# Side-chain preferences of a nanobody against a SapC family protein

The target was a SapC family protein from Sphingomonadaceae.

Target sequence: MAAPVLLNNIDHRDLRVAIGHHARFGDAINQTRVFPSEFEELQREYAILLRRDEGGVLYATILLGLDPDENLFLTGDRWEARYIPATRARGPFSIGHDATGEPMVFVDPEHPRLTAEGFPVFREHGGNAPLLDHVSAMLQRIYEGVQTERAMYDAWAALDLLTPAVLQLDLDEGRRYNVPDCLTIDTARLAALEAGALGDLHAQDYLRPAFWMASSLGNLRHLIDRKLSRDAHG

Starting nanobody sequence: ELQLVESGGGLVQAGGSLTVSCAASGFTFSRYVMHWSRQAPGKERELVATISRGGSTKYADTVKGRFTISRDNAKNTLYLQMNSLKPEDTAMYYCAYSTSKLPLIYWWGQGTQVTVSG

Computed backbone of the complex, before any changes:
Amino acid sequence: MAAPVLLNNIDHRDLRVAIGHHARFGDAINQTRVFPSEFEELQREYAILLRRDEGGVLYATILLGLDPDENLFLTGDRWEARYIPATRARGPFSIGHDATGEPMVFVDPEHPRLTAEGFPVFREHGGNAPLLDHVSAMLQRIYEGVQTERAMYDAWAALDLLTPAVLQLDLDEGRRYNVPDCLTIDTARLAALEAGALGDLHAQDYLRPAFWMASSLGNLRHLIDRKLSRDAHG
Amino acid sequence: ELQLVESGGGLVQAGGSLTVSCAASGFTFSRYVMHWSRQAPGKERELVATISRGGSTKYADTVKGRFTISRDNAKNTLYLQMNSLKPEDTAMYYCAYSTSKLPLIYWWGQGTQVTVSG
Repeated sequence: MAAPVLLNNIDHRDLRVAIGHHARFGDAINQTRVFPSEFEELQREYAILLRRDEGGVLYATILLGLDPDENLFLTGDRWEARYIPATRARGPFSIGHDATGEPMVFVDPEHPRLTAEGFPVFREHGGNAPLLDHVSAMLQRIYEGVQTERAMYDAWAALDLLTPAVLQLDLDEGRRYNVPDCLTIDTARLAALEAGALGDLHAQDYLRPAFWMASSLGNLRHLIDRKLSRDAHG
Repeated sequence: ELQLVESGGGLVQAGGSLTVSCAASGFTFSRYVMHWSRQAPGKERELVATISRGGSTKYADTVKGRFTISRDNAKNTLYLQMNSLKPEDTAMYYCAYSTSKLPLIYWWGQGTQVTVSG
């Protein structure tokens, strides 16, 4: 595995990137990490949940499928959603740091999206191509989200707003899926917050994302519907 | 056509000084963060100096105190004054602009060669 390298228009002048989504690009995954900076878009189509990593650190994820290697949003080369999570939309690009400590864009030189049939990263006559503008926006969402997520989730936890998510997904008589070790917002506790606590969350913009996360659980029904439709058709 | 054209490179004795410059065209120069980067033979490119839209500067530790980045927005020109040059400063020097929001995405010029002998 080659390490990512600094993206630049000299070494990567002719770089082209496939923009579709498919298992061959690593998109056949049943969950992916997401960030507060994208909750507004995500909550319209995805169930947003919290988990703790091995070190007990809270992070957000969305469910894409119920079985391993299953992404119920994939059909052919398309991700069937209006918003694609930034961890997938960034493609082969990532954030790295140079000796000065500035965050910069790196590219995985062995990434399967790098193909001659893809779209250019740099314009023929100079400048960054439109694909790179989109990637930059996605990487910025990741960067900003990483900077803020821990403080926000810890603030929710400090106010006892987190509760285990009871995720028993009944597909049909013979199938039930349990998605363990997930947390969500306790809407009763959120509704009962004192004015001071409510104001503090609002001032830091931690209040809207809590509502978005809580509301997003309604999307689990749509995930189940996608699973049943796929099973019925093949 | 968007262009970044570096000039002023050349051969210089160790301990000497050199100024390289970069003429920018095809974009609104004053709206971008500008950078100098370099690449020595067999090494990866490294960022040398950065100057914000408002003139704030930042330098790699290897050049801090010896190099000065500046910009003239009226002339669409970026400068790097290099003092106390060392053989390890020998490299192709590239002018670049970037987006102002992090993470930075660069567009680099073709470079100008600086060779420090002795």

The site comprised strand residues Ile95 and Glu102 to Val105, a helical face from Leu132 to Tyr143, and loops around Asn9 and from Phe122 to Asn128. The nanobody engaged it mainly through CDR3, where Leu104 formed backbone hydrogen bonds with the target's Pro103 and Val105. Numbering is sequential along each chain and follows no antibody scheme.

All structures and binding effects were computed rather than measured, and may be mistaken. Each trial compared one swap with the incumbent, the best design up to that point.

## CDR3 at the target's strand and loops

The first trial changed binder Leu102 to Lys, and predicted affinity increased. Leucine had rested against the target's Pro103 and Tyr143. Lysine kept both contacts and added a salt bridge to target Glu102, probably because its hydrocarbon stem could stand in for leucine while its charged tip reached the acid. The variant became the incumbent.

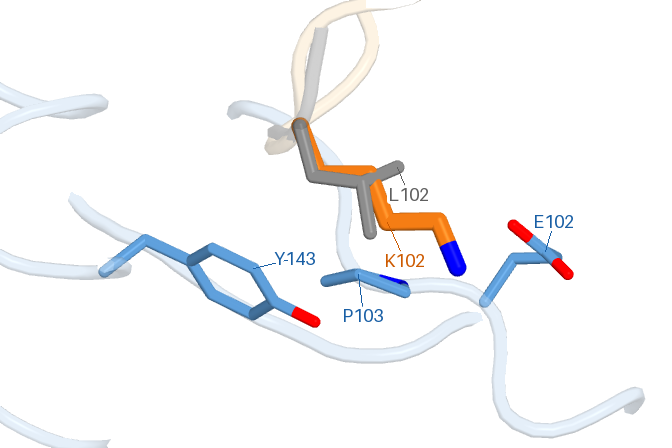
Leu102 to Lys, with the old side chain in gray, the new one in orange, and target Glu102, Pro103 and Tyr143 in blue. Each close-up shows one of several predicted models, with close polar atoms joined by dashes; some don't hold up in repeat predictions, and the text doesn't count them.

Swapping Trp107 to His, at the end of CDR3, was predicted to be very harmful. Tryptophan had spanned the target's Asn9, Phe122, Gly126 and Gly127. Of these, the smaller histidine kept only Gly127, though it formed a hydrogen bond to Asn128. Binder Lys101 and Lys102 also lost packing while the framework found new contacts, suggesting a shifted pose. Tryptophan stayed.

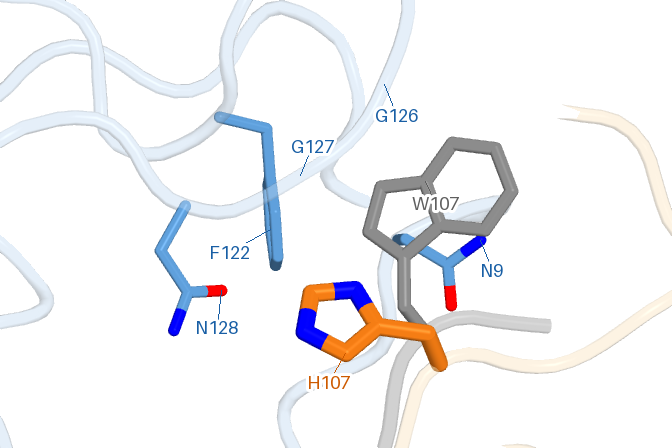
Trp107 to His, beside target Asn9, Phe122 and Gly126 to Asn128.

At the other end of CDR3, Tyr97 to Ser was computed to be unfavorable. Tyrosine had only grazed the target's Gly127 and Asn128, and serine made no lasting contact. So little lost contact hardly explained the result, although the ring may have supported the binder's own loop. The swap was dropped.

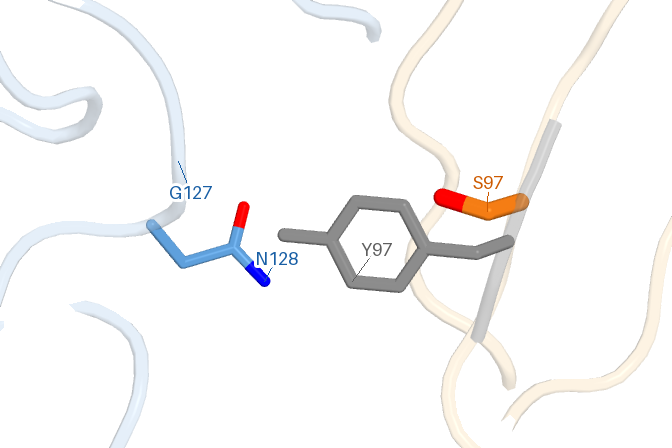
Tyr97 to Ser, near target Gly127 and Asn128.

With binder Trp107 to Tyr, predicted affinity decreased sharply. Tyrosine still touched the target's Asn9 and Gly127 and formed a hydrogen bond to the Gly127 backbone, but it lost Phe122 and Gly126. Neighboring binder Trp108 also came away from target Leu6 and Ile10. The polar contact apparently could not replace this packing, and the incumbent stood.

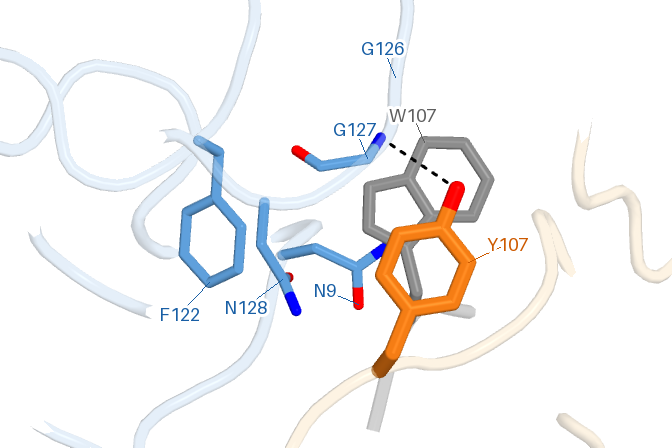
Trp107 to Tyr, with target Asn9, Phe122 and Gly126 to Asn128.

The predicted effect of binder Lys102 to Val was negative. Valine preserved the contacts with target Pro103 and Tyr143 but could not pair with Glu102, and a new contact between framework Arg45 and target Ile10 did not compensate. This supported the inference that lysine's advantage lay in its charge, and lysine was retained.

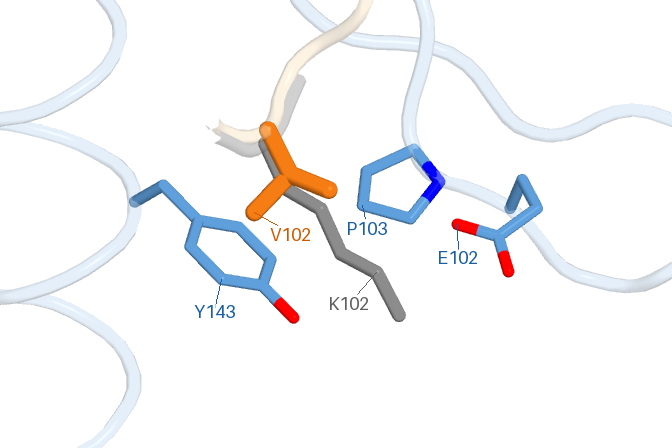
Lys102 to Val, with target Glu102, Pro103 and Tyr143.

## Around target Met104 and the neighboring surfaces

In the sixth trial, Tyr106 to Met in CDR3 was predicted to be helpful. Both side chains lay against target Met104, so the local contacts did not explain the gain. Flexible methionine may have fitted that surface more easily than a rigid ring, and framework Leu47 now also touched target Glu102. Met106 joined Lys102 in the incumbent.

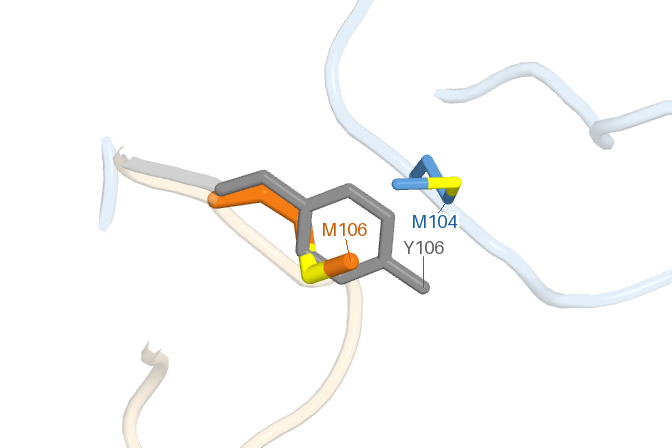
Tyr106 to Met, next to target Met104.

Reversing a binder charge, Lys102 to Glu, was predicted to be severely damaging. Glutamate still met target Pro103 and Tyr143, even forming a hydrogen bond to the latter, but the salt bridge gave way to a like charge beside target Glu102. Binder Leu2 also lost its backbone hydrogen bond to target His125. Repulsion would account for a larger penalty than neutral valine had incurred. The swap was rejected.

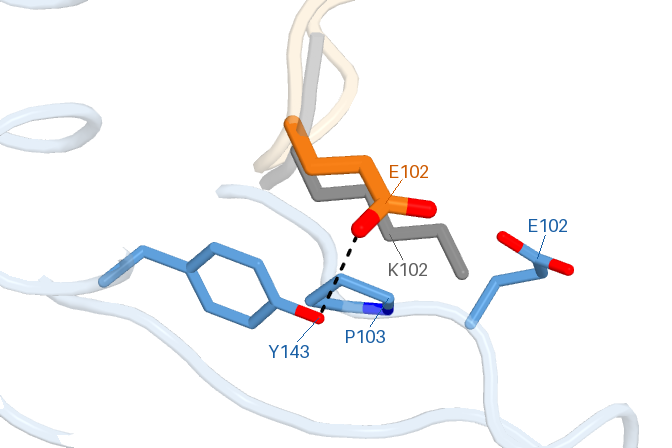
Lys102 to Glu, with target Glu102, Pro103 and Tyr143.

Changing the binder's Pro103 to Met was computed to be strongly unfavorable. This CDR3 proline had nestled between the target's strands (Ile95, Pro103, Met104, Val105) and helix (Leu139, Gln140, Tyr143). Methionine kept much of that contact but lost Val105 and Gln140. The binder's Lys101 also left Gln140, its Lys102 salt bridge broke, and contacts outside CDR3 rearranged. The longer side chain, lacking proline's backbone constraint, probably displaced the loop, and it was not adopted.

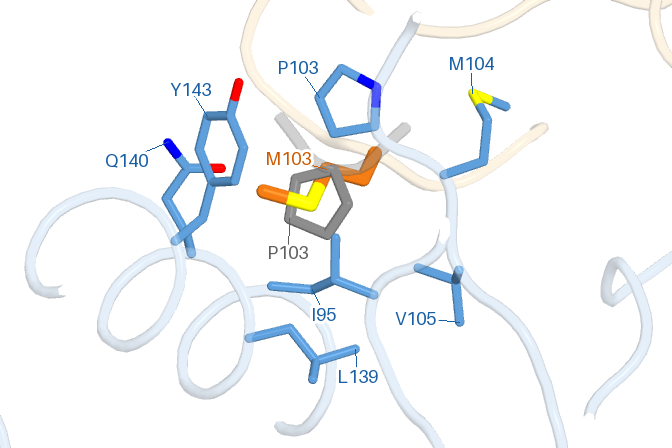
Binder Pro103 to Met, among target Ile95, Pro103 to Val105, Leu139, Gln140 and Tyr143.

Binder Trp107 to His was tried again, now alongside Met106, and was predicted to be tolerated, with essentially no change. Histidine again touched target Gly127 and formed a hydrogen bond to Asn128, giving up Asn9 and Gly126. This time, however, it kept Phe122, and the rest of the interface held. Both costly replacements here had lost Phe122, suggesting that this contact mattered and that keeping it depended on the surrounding sequence. With no gain, the incumbent kept tryptophan.

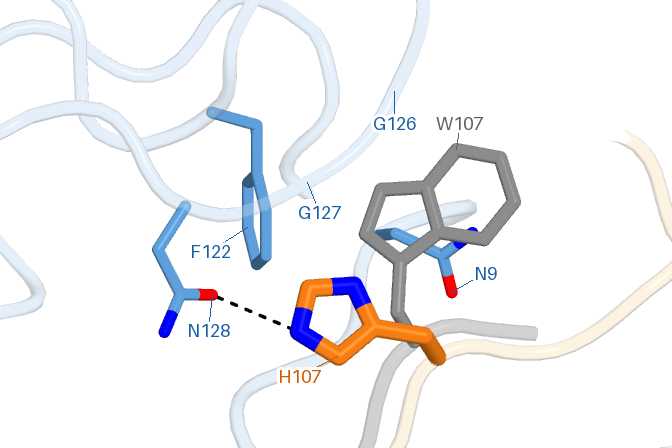
Trp107 to His, shown with target Asn9, Phe122 and Gly126 to Asn128.

Predicted affinity decreased greatly with binder Met106 to Trp. Tryptophan still lay against target Met104, while binder Trp108 traded packing against target Leu6 for Asn9. These modest changes did not fully explain the penalty. Since methionine outranked both tyrosine and tryptophan, the position seemed ill suited to bulky rings, and Met106 remained.

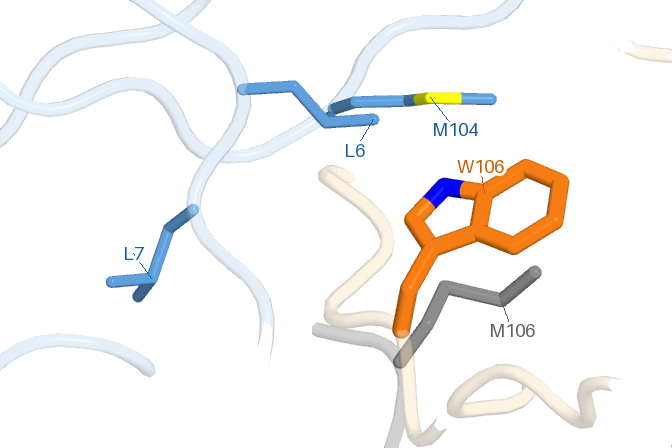
Met106 to Trp, near target Leu6, Leu7 and Met104.

## The helical face and its margins

Shortening the binder's Pro103 to Ala was predicted to be harmful. Where proline had bridged strands and helix, alanine made no persistent contact. Binder Lys101 lost target Gln140 and binder Lys102 lost its salt bridge, although Leu104 beside them gained packing against target Ile95 and Pro103. Alanine was probably too small and unconstrained to seat the loop, so proline was kept.

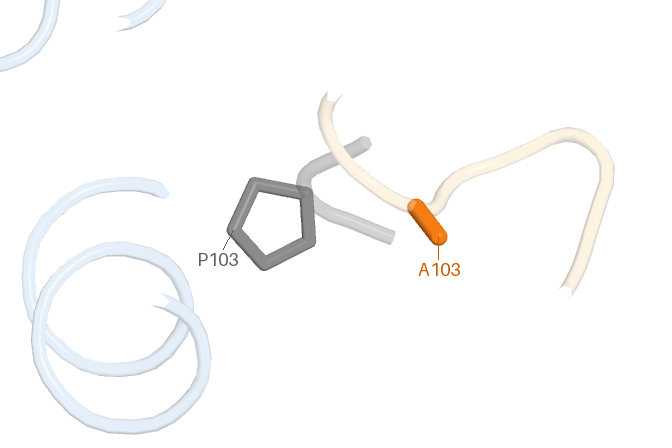
Binder Pro103 to Ala, with the old binder laid onto the new pose and no target residue near enough to draw.

The next CDR3 swap, Ile105 to Val, was predicted to be advantageous. Isoleucine had touched the target's Val105, Leu132 and Ser136, whereas valine touched only Leu132. The contacts alone therefore offered no explanation, though a slightly smaller branched side chain may have eased crowding against the helix. Valine was carried forward in the new incumbent.

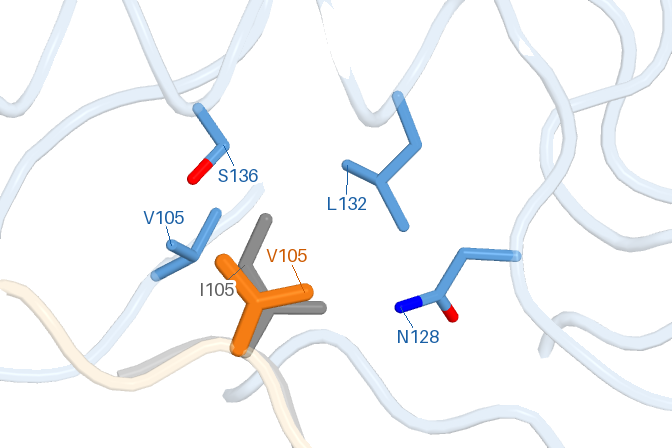
Binder Ile105 to Val, with target Val105, Asn128, Leu132 and Ser136.

For binder Tyr97 to Asn, the predicted effect was negative. Asparagine lost tyrosine's glancing contact with target Gly127 and Asn128. Binder Leu2 also separated from target His125 and Gly126, while framework Arg45 gained contacts with target Asn8 and Ile10. Together with the serine result, this suggested that the ring helped position the binder indirectly. Tyrosine stayed.

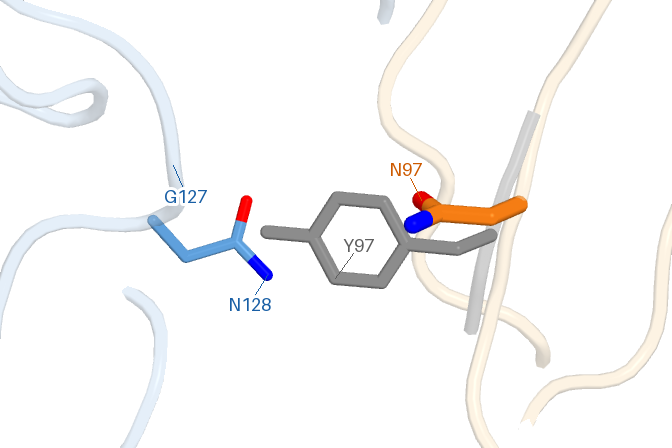
Tyr97 to Asn, near target Gly127 and Asn128.

Swapping the binder's Pro103 to Lys was computed to be highly unfavorable. The variant could not be placed reliably on the target, leaving no contacts to compare with proline's. A long, charged side chain would plausibly fit poorly among the largely nonpolar residues that had surrounded the ring. The incumbent was unchanged.

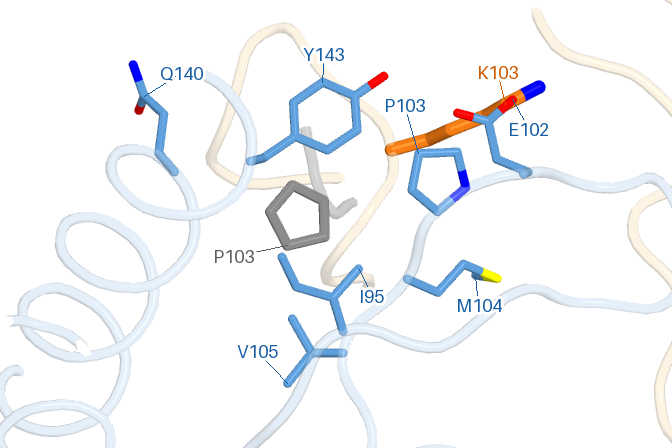
Binder Pro103 to Lys, laid onto the earlier design's pose beside target Ile95, Glu102 to Val105, Gln140 and Tyr143.

## The interface as a whole

The best design combined Leu102 to Lys, Tyr106 to Met and Ile105 to Val. It ranked far above the start in predicted binding, and its interface was modelled with confidence.

Final nanobody sequence: ELQLVESGGGLVQAGGSLTVSCAASGFTFSRYVMHWSRQAPGKERELVATISRGGSTKYADTVKGRFTISRDNAKNTLYLQMNSLKPEDTAMYYCAYSTSKKPLVMWWGQGTQVTVSG

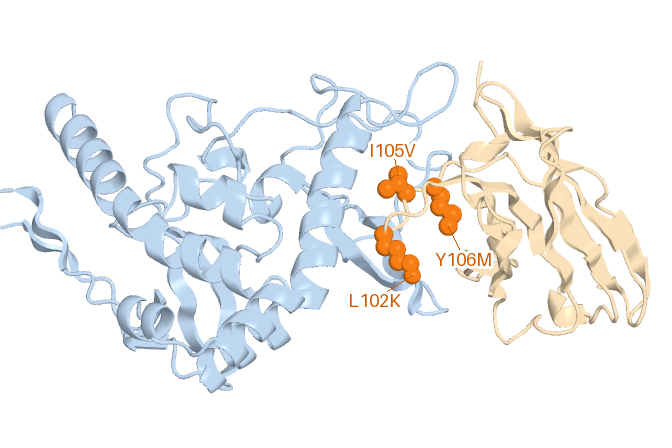
The final complex, with the target in pale blue, the binder in pale orange and side chains that differ from the start as orange spheres.

The predictions favored an interface carried by CDR3, with binder Pro103 seated between the target's strands and helix and binder Leu104 paired with the strand backbone. They favored a positive side chain at binder position 102 facing target Glu102, which in the final model also formed a salt bridge with Lys58 of CDR2. Further along the binder, they preferred a small branched residue at 105, flexible methionine at 106 and a ring at 107 that reached target Phe122, most dependably tryptophan. Framework Leu2 and Trp108 held the target's loops, and tyrosine was preferred at binder position 97 despite scant contact.

The predictions disfavored replacing binder Pro103, whether with a smaller, longer or charged residue. They also weighed against a neutral or, especially, acidic residue at 102, bulky aromatics at 106, small polar residues at 97, and any swap at 107 that gave up target Phe122.